# Nanobody swaps against UPF0102 protein ENQ61_04885

The nanobody covers one face of a helix and a neighbouring strand, along with nearby loop residues, on the Chloroflexota protein UPF0102 ENQ61_04885. All structures and changes in binding here come from computation, not measurement.

Target (possibly one domain of the protein): MANTKSTKHTPNKHHTGQRGETAAAAYLQANGYTIVGMNWRCKVGEIDIIARAADGLYVFVEVRTRESIDTAFESVTPHKREKMIRAAYAYADIHPDADENWRIDVIAVVLTLDQPIIQHVQDALDW

Starting nanobody: QVQLVESGGGLVQPGRSLRLSCAASGYIDDNAVFAWYRQAPGKQRELVASILPDGSAYYADSVKGRFTISRDNGKNTVYLQMNSLKPEDTAVYYCNVPDGDYWGQGTQVTVSS

Predicted starting complex, target first:
């Protein structure tokens, strides 16, 4: 047994968030989206999942992993919303296919022992 | 610029195994996703499996439990282990990096008596 105590402070948030993002990616792929990249970072922000819809639209996904669906759908703060938009523009600046061809979605994930509970809100900037 | 080269295809009897390899050359972002697609004659190309940067994998229902996608962190190489092959697995298999829409030329897999 490699570790008897440190799991309580290290794996909870990182592992839960990673498992939520993986669950969201699996959901997207099962629903016809192509996953382009995970955890894309730039100077002004980050994008949890970059996907493309079947019609070619880029879909930048914010993943919210929570203990219940109610808390996962709480409004995105104005600050977080602004960072998501800035990251989207930064991505589009270096990927011409995404220029003026994207939307931002939110996927809420509640991890369970069996299958995760997924709620997908498309075009979440109007929120 | 990325180039993808598949290998490992061939003719095998039902129930046998094959292992496909995809060697990537050029720069690939650490956060890139790799995928295997296949296309049978007269059919649309379909996703078979994908592998995320953290090593987690997605599989189409038709291959789940029989196929395993994996990647070699040091060599920009992705594998598809195909066990318990069936005639309906017959197709050209393509390696894909979705970021940048890169595709290999494909390798033929034929499962036949």
């Amino acid at each position: 047994m490699a570790n008897t105590k440190s799991t309580k402070h290290t794996p909870n948030k990182h592992h839960t968030g990673q498992r939520g993002e993986t669950a969201a990616a699996a959901y997207l792929q099962a629903n016809g989206y192509t996953i382009v990249g995970m955890n894309w970072r730039c100077k002004v922000g980050e994008i949890d999942i970059i996907a493309r819809a079947a019609d070619g639209l880029y879909v930048f996904v914010e993943v919210r992993t929570r203990e219940s669906i109610d808390t996962a759908f709480e409004s995105v703060t104005p600050h977080k919303r602004e960072k998501m938009i800035r990251a989207a523009y930064a991505y589009a600046d270096i990927h011409p296919d995404a220029d003026e061809n994207w939307r931002i979605d939110v996927i809420a994930v509640v991890l369970t022992l069996d299958q995760p509970i997924i709620q997908h809100v498309q075009d979440a900037l109007d929120w | 610029q990325v180039q993808l080269v598949e290998s490992g295809g061939g003719l095998v009897q039902p129930g046998r195994s094959l292992r496909l390899s995809c060697a990537a050359s050029g720069y690939i972002d650490d956060n890139a996703v790799f995928a295997w697609y296949r296309q049978a004659p007269g059919k649309q190309r379909e996703l078979v499996a994908s592998i995320l940067p953290d090593g987690s994998a997605y599989y189409a229902d038709s291959v789940k439990g029989r196929f395993t996608i994996s990647r070699d962190n040091g060599k920009n190489t992705v594998y598809l282990q195909m066990n318990s092959l069936k005639p309906e697995d017959t197709a050209v298999y393509y390696c894909n990096v979705p970021d940048g829409d890169y595709w290999g030329q494909g390798t033929q897999v034929t499962v036949s008596s």

Numbering runs sequentially along each chain, with no antibody scheme. The target's helix presents Thr22, Ala25, Ala26 and Gln29, and its strand runs from Thr34 through Met38 toward Trp40. Every swap is in the binder, and each candidate is made from and compared with the working design, the best so far.

## Serine in place of Asn31

Q: Asn31 in CDR1 rests against target Met38 and hydrogen-bonds to the backbone of target Asn39. Does serine here damage predicted binding?

A: It doesn't; predicted binding improves, and this becomes the working design. Ser31 makes a backbone-to-backbone hydrogen bond with target Met38 and meets target Trp40, although binder Leu52 leaves target Thr22. The smaller side chain probably lets the two backbones approach.

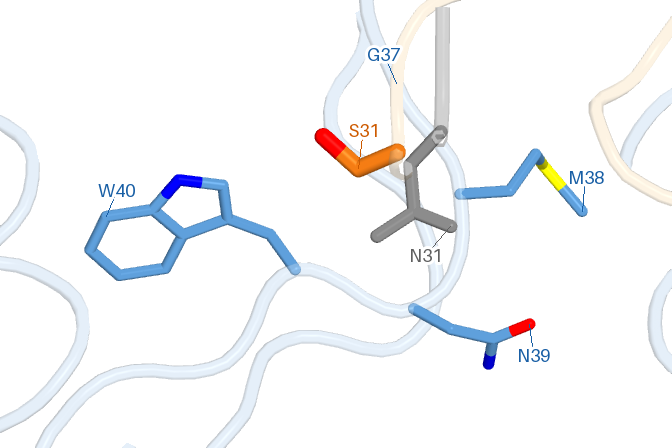
Serine in place of Asn31 near target Met38, Asn39 and Trp40, with the old side chain gray, the new one orange and target residues blue. Throughout, dashed lines are the polar contacts of just the one model drawn; the description keeps to bonds found in a majority of the models.

## Arginine in place of Asp54

Q: Asp54 in CDR2 hydrogen-bonds to target Thr22. Is predicted binding enhanced by arginine?

A: No, it is essentially unaltered, and Asp54 stays. Arginine gives up the bond and lies against target Gln18. Tolerance of a charge reversal suggests that the aspartate is not crucial.

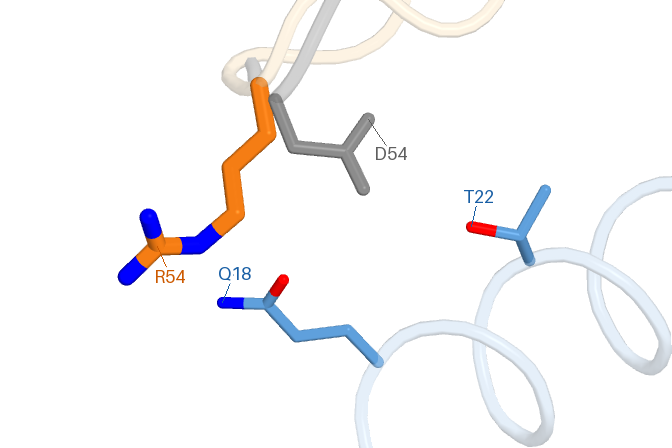
Arginine in place of Asp54, with target Gln18 and Thr22.

## Arginine in place of Ser31, valine in place of Asp54

Q: Ser31 engages target Met38 and Trp40, while Asp54 bonds to target Thr22. How do arginine and valine, respectively, affect complex formation?

A: It is predicted to be strongly disfavoured, and the candidate is dropped. No reliable binding arrangement emerges. Arginine may crowd the backbone pairing, but the two effects cannot be separated.

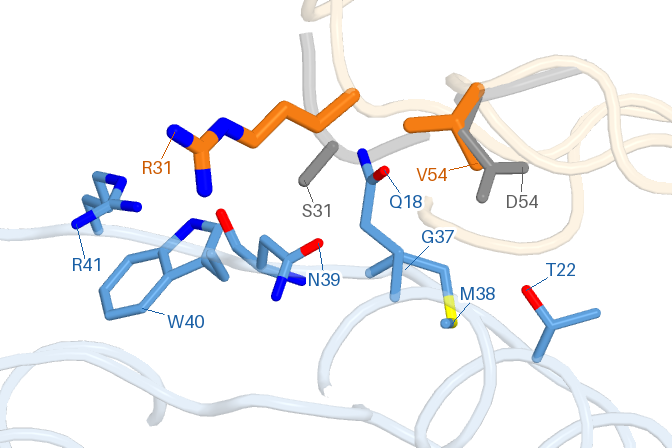
Arginine in place of Ser31 and valine in place of Asp54, laid onto the earlier pose near target Thr22, Met38 and Trp40.

## Glutamate in place of Ala32

Q: Ala32 in CDR1 only grazes target Val36. Assume glutamate is introduced: is binding predicted to drop?

A: Yes, sharply, so Ala32 stays. The binder's placement becomes uncertain. A longer, charged side chain may be hard to accommodate so near the strand, even where the original makes little contact.

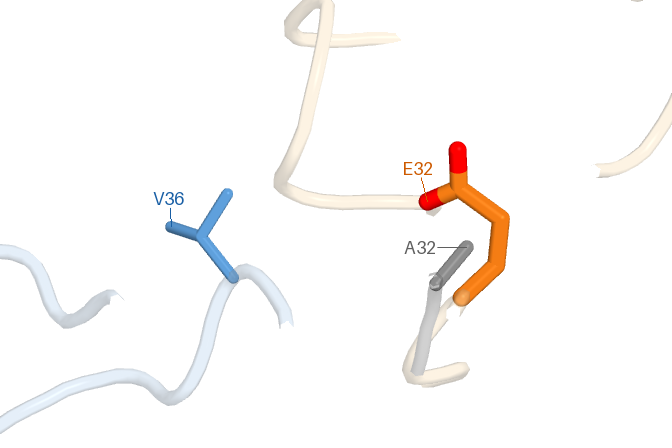
Glutamate in place of Ala32, beside target Val36.

## Isoleucine in place of Asp99

Q: Asp99 in CDR3 touches target Val36 and hydrogen-bonds to target His95. In your opinion, does isoleucine push predicted affinity up or down?

A: Up, and Ile99 joins the working design. It keeps the Val36 contact without the hydrogen bond. Binder Leu52 gains target Ile35, while binder Pro98 loses target Thr34. An uncharged residue plausibly sits more comfortably against the nonpolar valine.

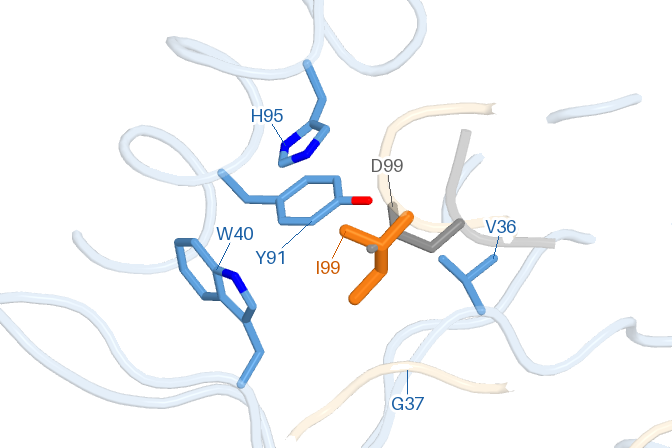
Isoleucine in place of Asp99, with target Val36 and His95.

## Leucine in place of Ser50

Q: Ser50 in CDR2 hydrogen-bonds to target Gln29. Assess whether leucine damages predicted binding.

A: It does; predicted binding suffers badly, and Ser50 stays. Leucine hardly reaches Gln29, though binder Tyr58 picks up target Ala26. Losing the hydroxyl probably deprives the glutamine of a polar partner, and the added bulk may also fit poorly.

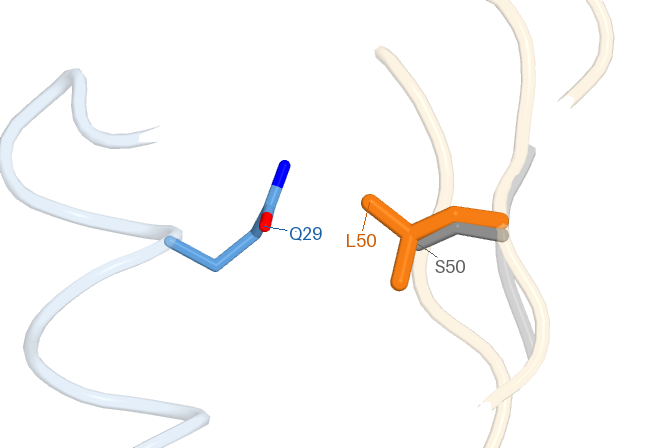
Leucine in place of Ser50, beside target Gln29.

## Asparagine in place of Ser31, glutamate in place of Ile99

Q: Ser31 pairs with target Met38 and touches target Trp40; Ile99 rests on target Val36. Is predicted binding enhanced by asparagine at 31 with glutamate at 99?

A: No, it is greatly diminished, and neither is kept. Asn31 touches Met38 and bonds to the backbone of target Asn39. Glu99 touches Val36 and bonds to target His95, and binder Pro98 regains target Thr34. These contacts resemble the starting design's, and the lost backbone pairing, the restored charge or both could be responsible.

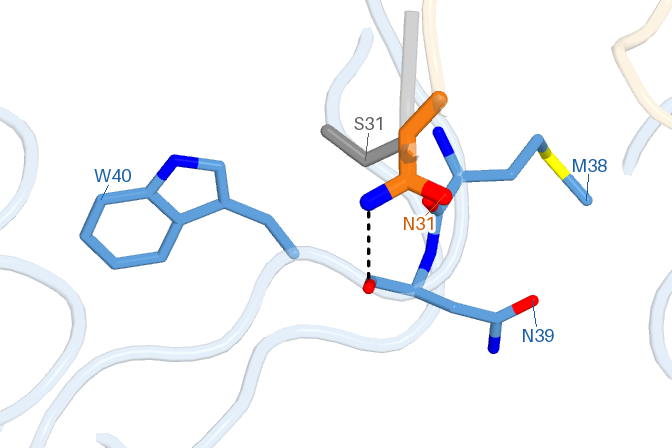
Asparagine in place of Ser31, with target Met38, Asn39 and Trp40.

## Aspartate in place of Ser56

Q: Ser56 in CDR2 brushes target Thr22. What does aspartate do to complex formation?

A: Complex formation is predicted to be disfavoured, so Ser56 stays. Aspartate touches Thr22 just as lightly, and the contacts leave the decline unexplained.

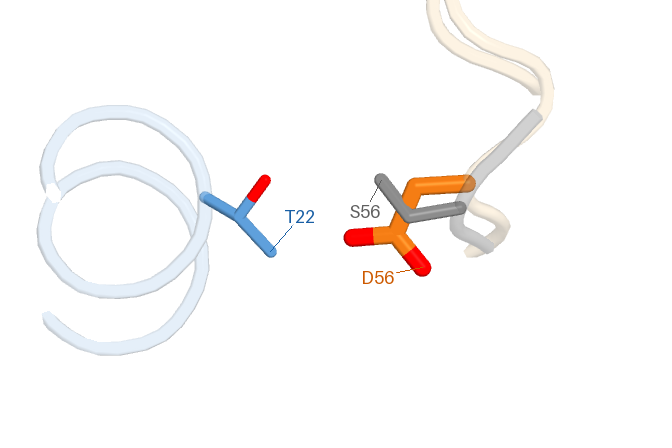
Aspartate in place of Ser56, beside target Thr22.

## Asparagine in place of Ser31, leucine in place of Val33

Q: In CDR1, Ser31 meets target Met38 and Trp40, and Val33 lies across target Ile35, Val36 and Gly37. With asparagine at 31 and leucine at 33, is binding predicted to drop?

A: Yes, steeply, and both are discarded. The complex has no dependable geometry. Longer side chains could hold the loop off the strand, but leucine's own share is unknown.

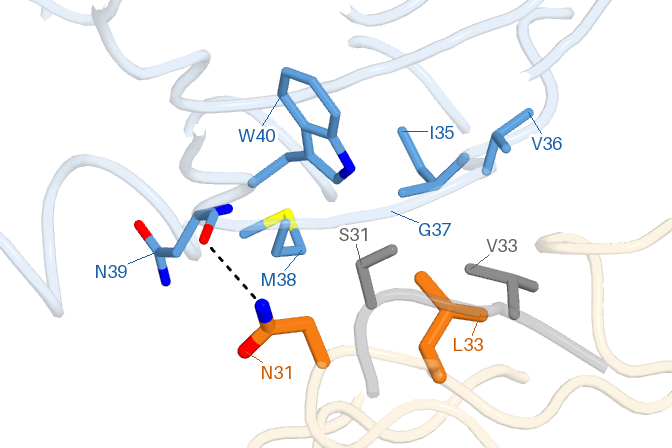
Asparagine in place of Ser31 and leucine in place of Val33, along target Ile35 through Trp40.

## Phenylalanine in place of Ser31

Q: Ser31 sits beside target Trp40, its backbone bonded to target Met38. Would you expect phenylalanine to push affinity up or down?

A: Far down, by prediction, so Ser31 stays. No convincing docking remains. An aromatic ring can stack on tryptophan, but here its bulk probably prevents the close backbone approach.

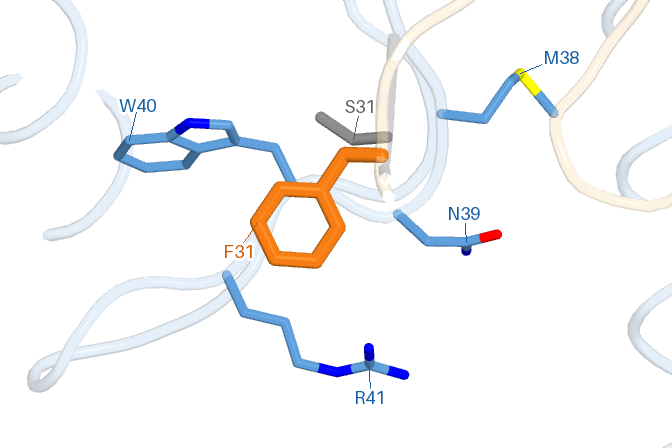
Phenylalanine in place of Ser31, near target Met38 and Trp40.

## Methionine in place of Leu52, serine in place of Pro98

Q: Leu52 in CDR2 contacts target Ile35 and Met38, and Pro98 in CDR3 contacts target Val36. Do methionine at 52 and serine at 98 damage predicted binding?

A: They do; it suffers, and neither is kept. Met52 retains only Met38, while Ser98 touches Val36 and bonds to its backbone. Binder Val33 loses target Gly37, and binder Ser50 loses its bond to target Gln29. Replacing a branched residue and a rigid one with more flexible ones may loosen the fit, though neither swap is isolated.

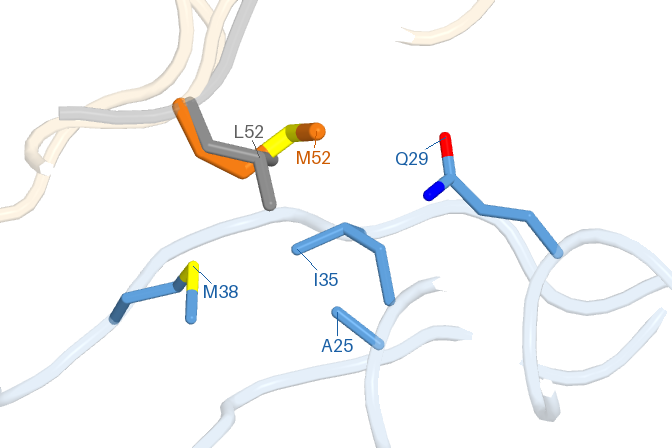
Methionine in place of Leu52, with target Ile35 and Met38.

## Asparagine in place of Asp54, glutamine in place of Gly100

Q: Asp54 bonds to target Thr22, and Gly100 in CDR3 skims target His95. Is predicted binding enhanced by asparagine at 54 with glutamine at 100?

A: No, it is much diminished, and the candidate is set aside. The binder cannot be placed with confidence. Since position 54 tolerates arginine, the loss of glycine's backbone freedom is a plausible but unproven cause.

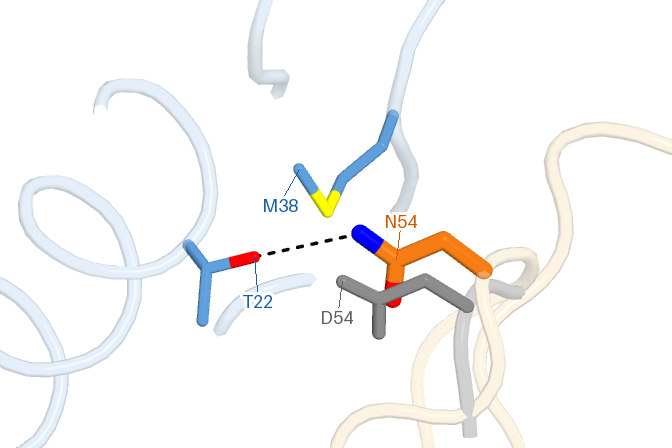
Asparagine in place of Asp54, near target Thr22 and Met38.

## Asparagine in place of Ser31

Q: Ser31 holds its backbone bond to target Met38 and its contact with target Trp40. Predict the outcome of asparagine alone on complex formation.

A: It is predicted to be heavily disfavoured, and Ser31 remains. Asn31 makes only glancing contact with target Met38 and Asn39. Binder Val33 loses target Ile35, although Ile99 gains a backbone hydrogen bond with target His95. This swap could by itself account for both earlier paired losses involving Asn31, so those say little about Glu99 or Leu33.

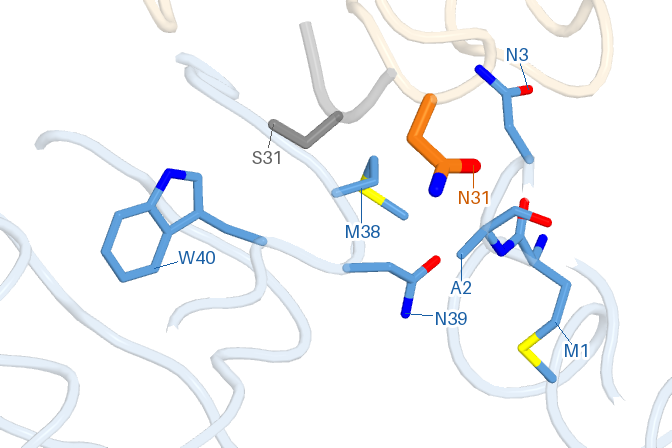
Asparagine in place of Ser31, beside target Met38, Asn39 and Trp40.

## Isoleucine in place of Tyr58, serine in place of Ile99

Q: Tyr58 in CDR2 leans on target Gln29, and Ile99 on target Val36. Assume isoleucine at 58 and serine at 99: is binding predicted to drop?

A: No, it is predicted to rise, and both enter the working design. Ile58 covers target Ala25, Ala26 and Gln29, while Ser99 only brushes target Val36 and His95. Binder Leu47 gains target Gln29, Pro98 regains target Thr34, Leu52 shifts from target Ile35 to Thr22, and Asp54 loses its hydrogen bond. An aliphatic side chain plausibly suits the alanine patch, but the credit belongs to the pair.

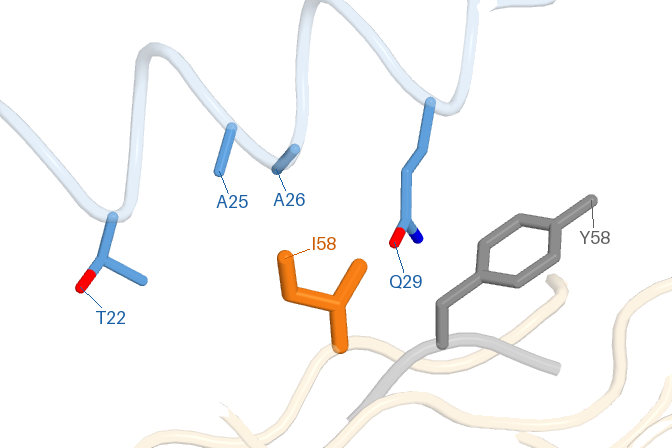
Isoleucine in place of Tyr58, with target Ala25, Ala26 and Gln29.

## Lysine in place of Ile58, valine in place of Pro98

Q: Ile58 covers target Ala25, Ala26 and Gln29; Pro98 rests on target Thr34 and Val36. Do you think lysine at 58 with valine at 98 pushes predicted affinity up or down?

A: Down, by a wide margin, and both are dropped. No trustworthy complex emerges. A charge against the alanines, a less constrained CDR3 or both might explain it.

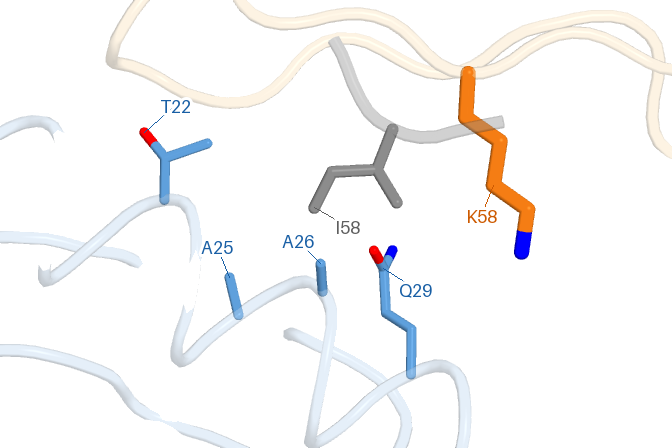
Lysine in place of Ile58, near target Ala25, Ala26 and Gln29.

## Tryptophan in place of Asp29, tyrosine in place of Leu52

Q: Binder Asp29 in CDR1 lightly touches target Trp40, and Leu52 bridges target Thr22 and Met38. Assess whether tryptophan at 29 with tyrosine at 52 damages predicted binding.

A: It does, severely, and the working design stands. The binder's position is left unresolved. Tyrosine may be too large between helix and strand, although tryptophan could contribute too.

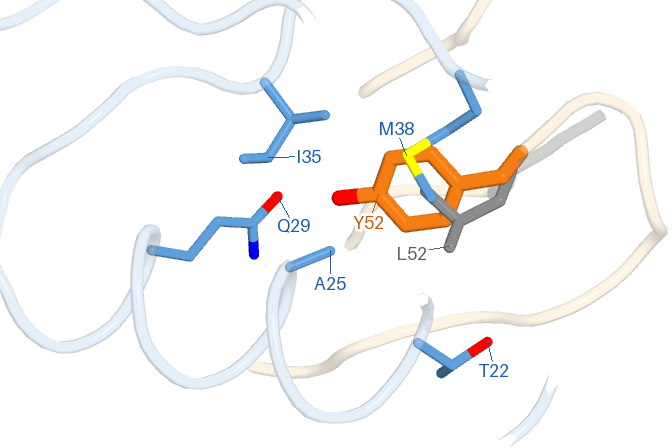
Tyrosine in place of Leu52, laid onto the earlier pose near target Thr22, Ile35 and Met38.

## Histidine in place of Leu52

Q: Leu52 lies between target Thr22 and Met38. Is predicted binding enhanced by histidine?

A: No, it is greatly diminished, so Leu52 stays. The binder docks differently, with His52 touching target Gln18 and hydrogen-bonding to target Glu21. A flat, polar ring seems a poor substitute for leucine against methionine.

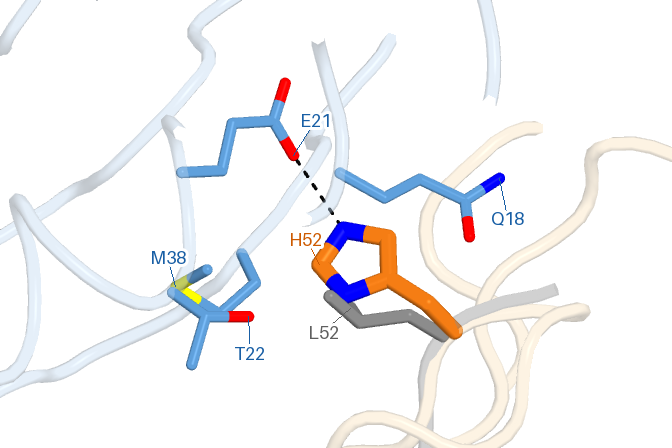
Histidine in place of Leu52, with the old binder laid onto the new pose near target Gln18, Glu21, Thr22 and Met38.

## Valine in place of Ile58

Q: Ile58 spans target Ala25, Ala26 and Gln29. What does valine do to complex formation?

A: It is predicted to be disfavoured, and Ile58 stays. Valine keeps Ala26 and Gln29 but misses Ala25, suggesting that isoleucine's extra carbon helps cover the patch.

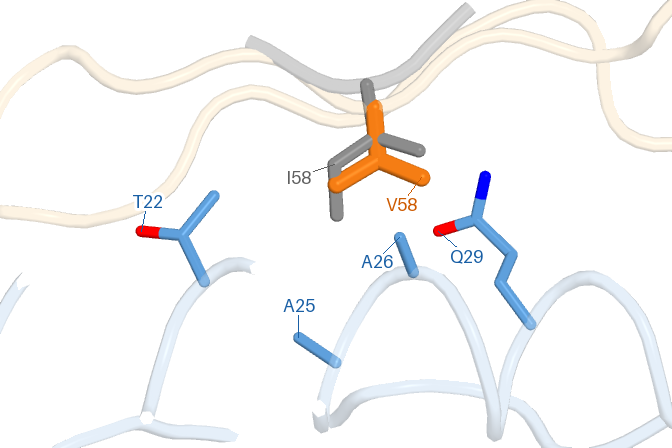
Valine in place of Ile58, with target Ala25, Ala26 and Gln29.

## The resulting design

The best design has serine in place of Asn31, isoleucine in place of Tyr58 and serine in place of Asp99. It is predicted to bind far better than the starting nanobody, with a confidently modelled interface.

Final nanobody: QVQLVESGGGLVQPGRSLRLSCAASGYIDDSAVFAWYRQAPGKQRELVASILPDGSAIYADSVKGRFTISRDNGKNTVYLQMNSLKPEDTAVYYCNVPSGDYWGQGTQVTVSS

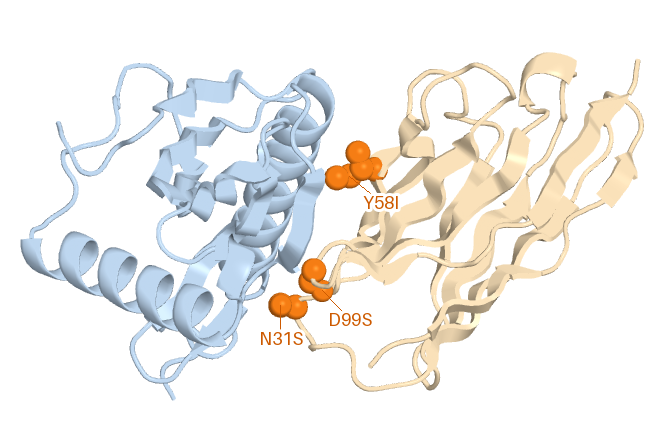
The whole final complex, with the target pale blue, the binder pale orange and side chains that differ from the start as orange spheres.

## What this target wants

Along the strand, the predictions favor a close approach. Small Ser31 pairs its backbone with target Met38 and touches target Trp40, Val33 covers target Ile35 through Gly37, and Pro98 meets target Thr34 and Val36. Pro53 also rests on target Met38. Neither Val33 nor Pro98 is tested alone, and Pro53 is never swapped.

Along the helix, they favor branched nonpolar side chains: Leu52 between target Thr22 and Met38, and Ile58 over target Ala25 and Ala26. Target Gln29 takes a hydrogen bond from small, polar Ser50, with framework Leu47 alongside. Position 54 accepts either charge, and both improvements involving position 99 carry an uncharged residue there.

The predictions argue against larger residues at binder position 31, acidic ones at 32 or 56, leucine at 50, histidine at 52 and shortening Ile58. Throughout, they favor a snug fit over simply adding side-chain hydrogen bonds.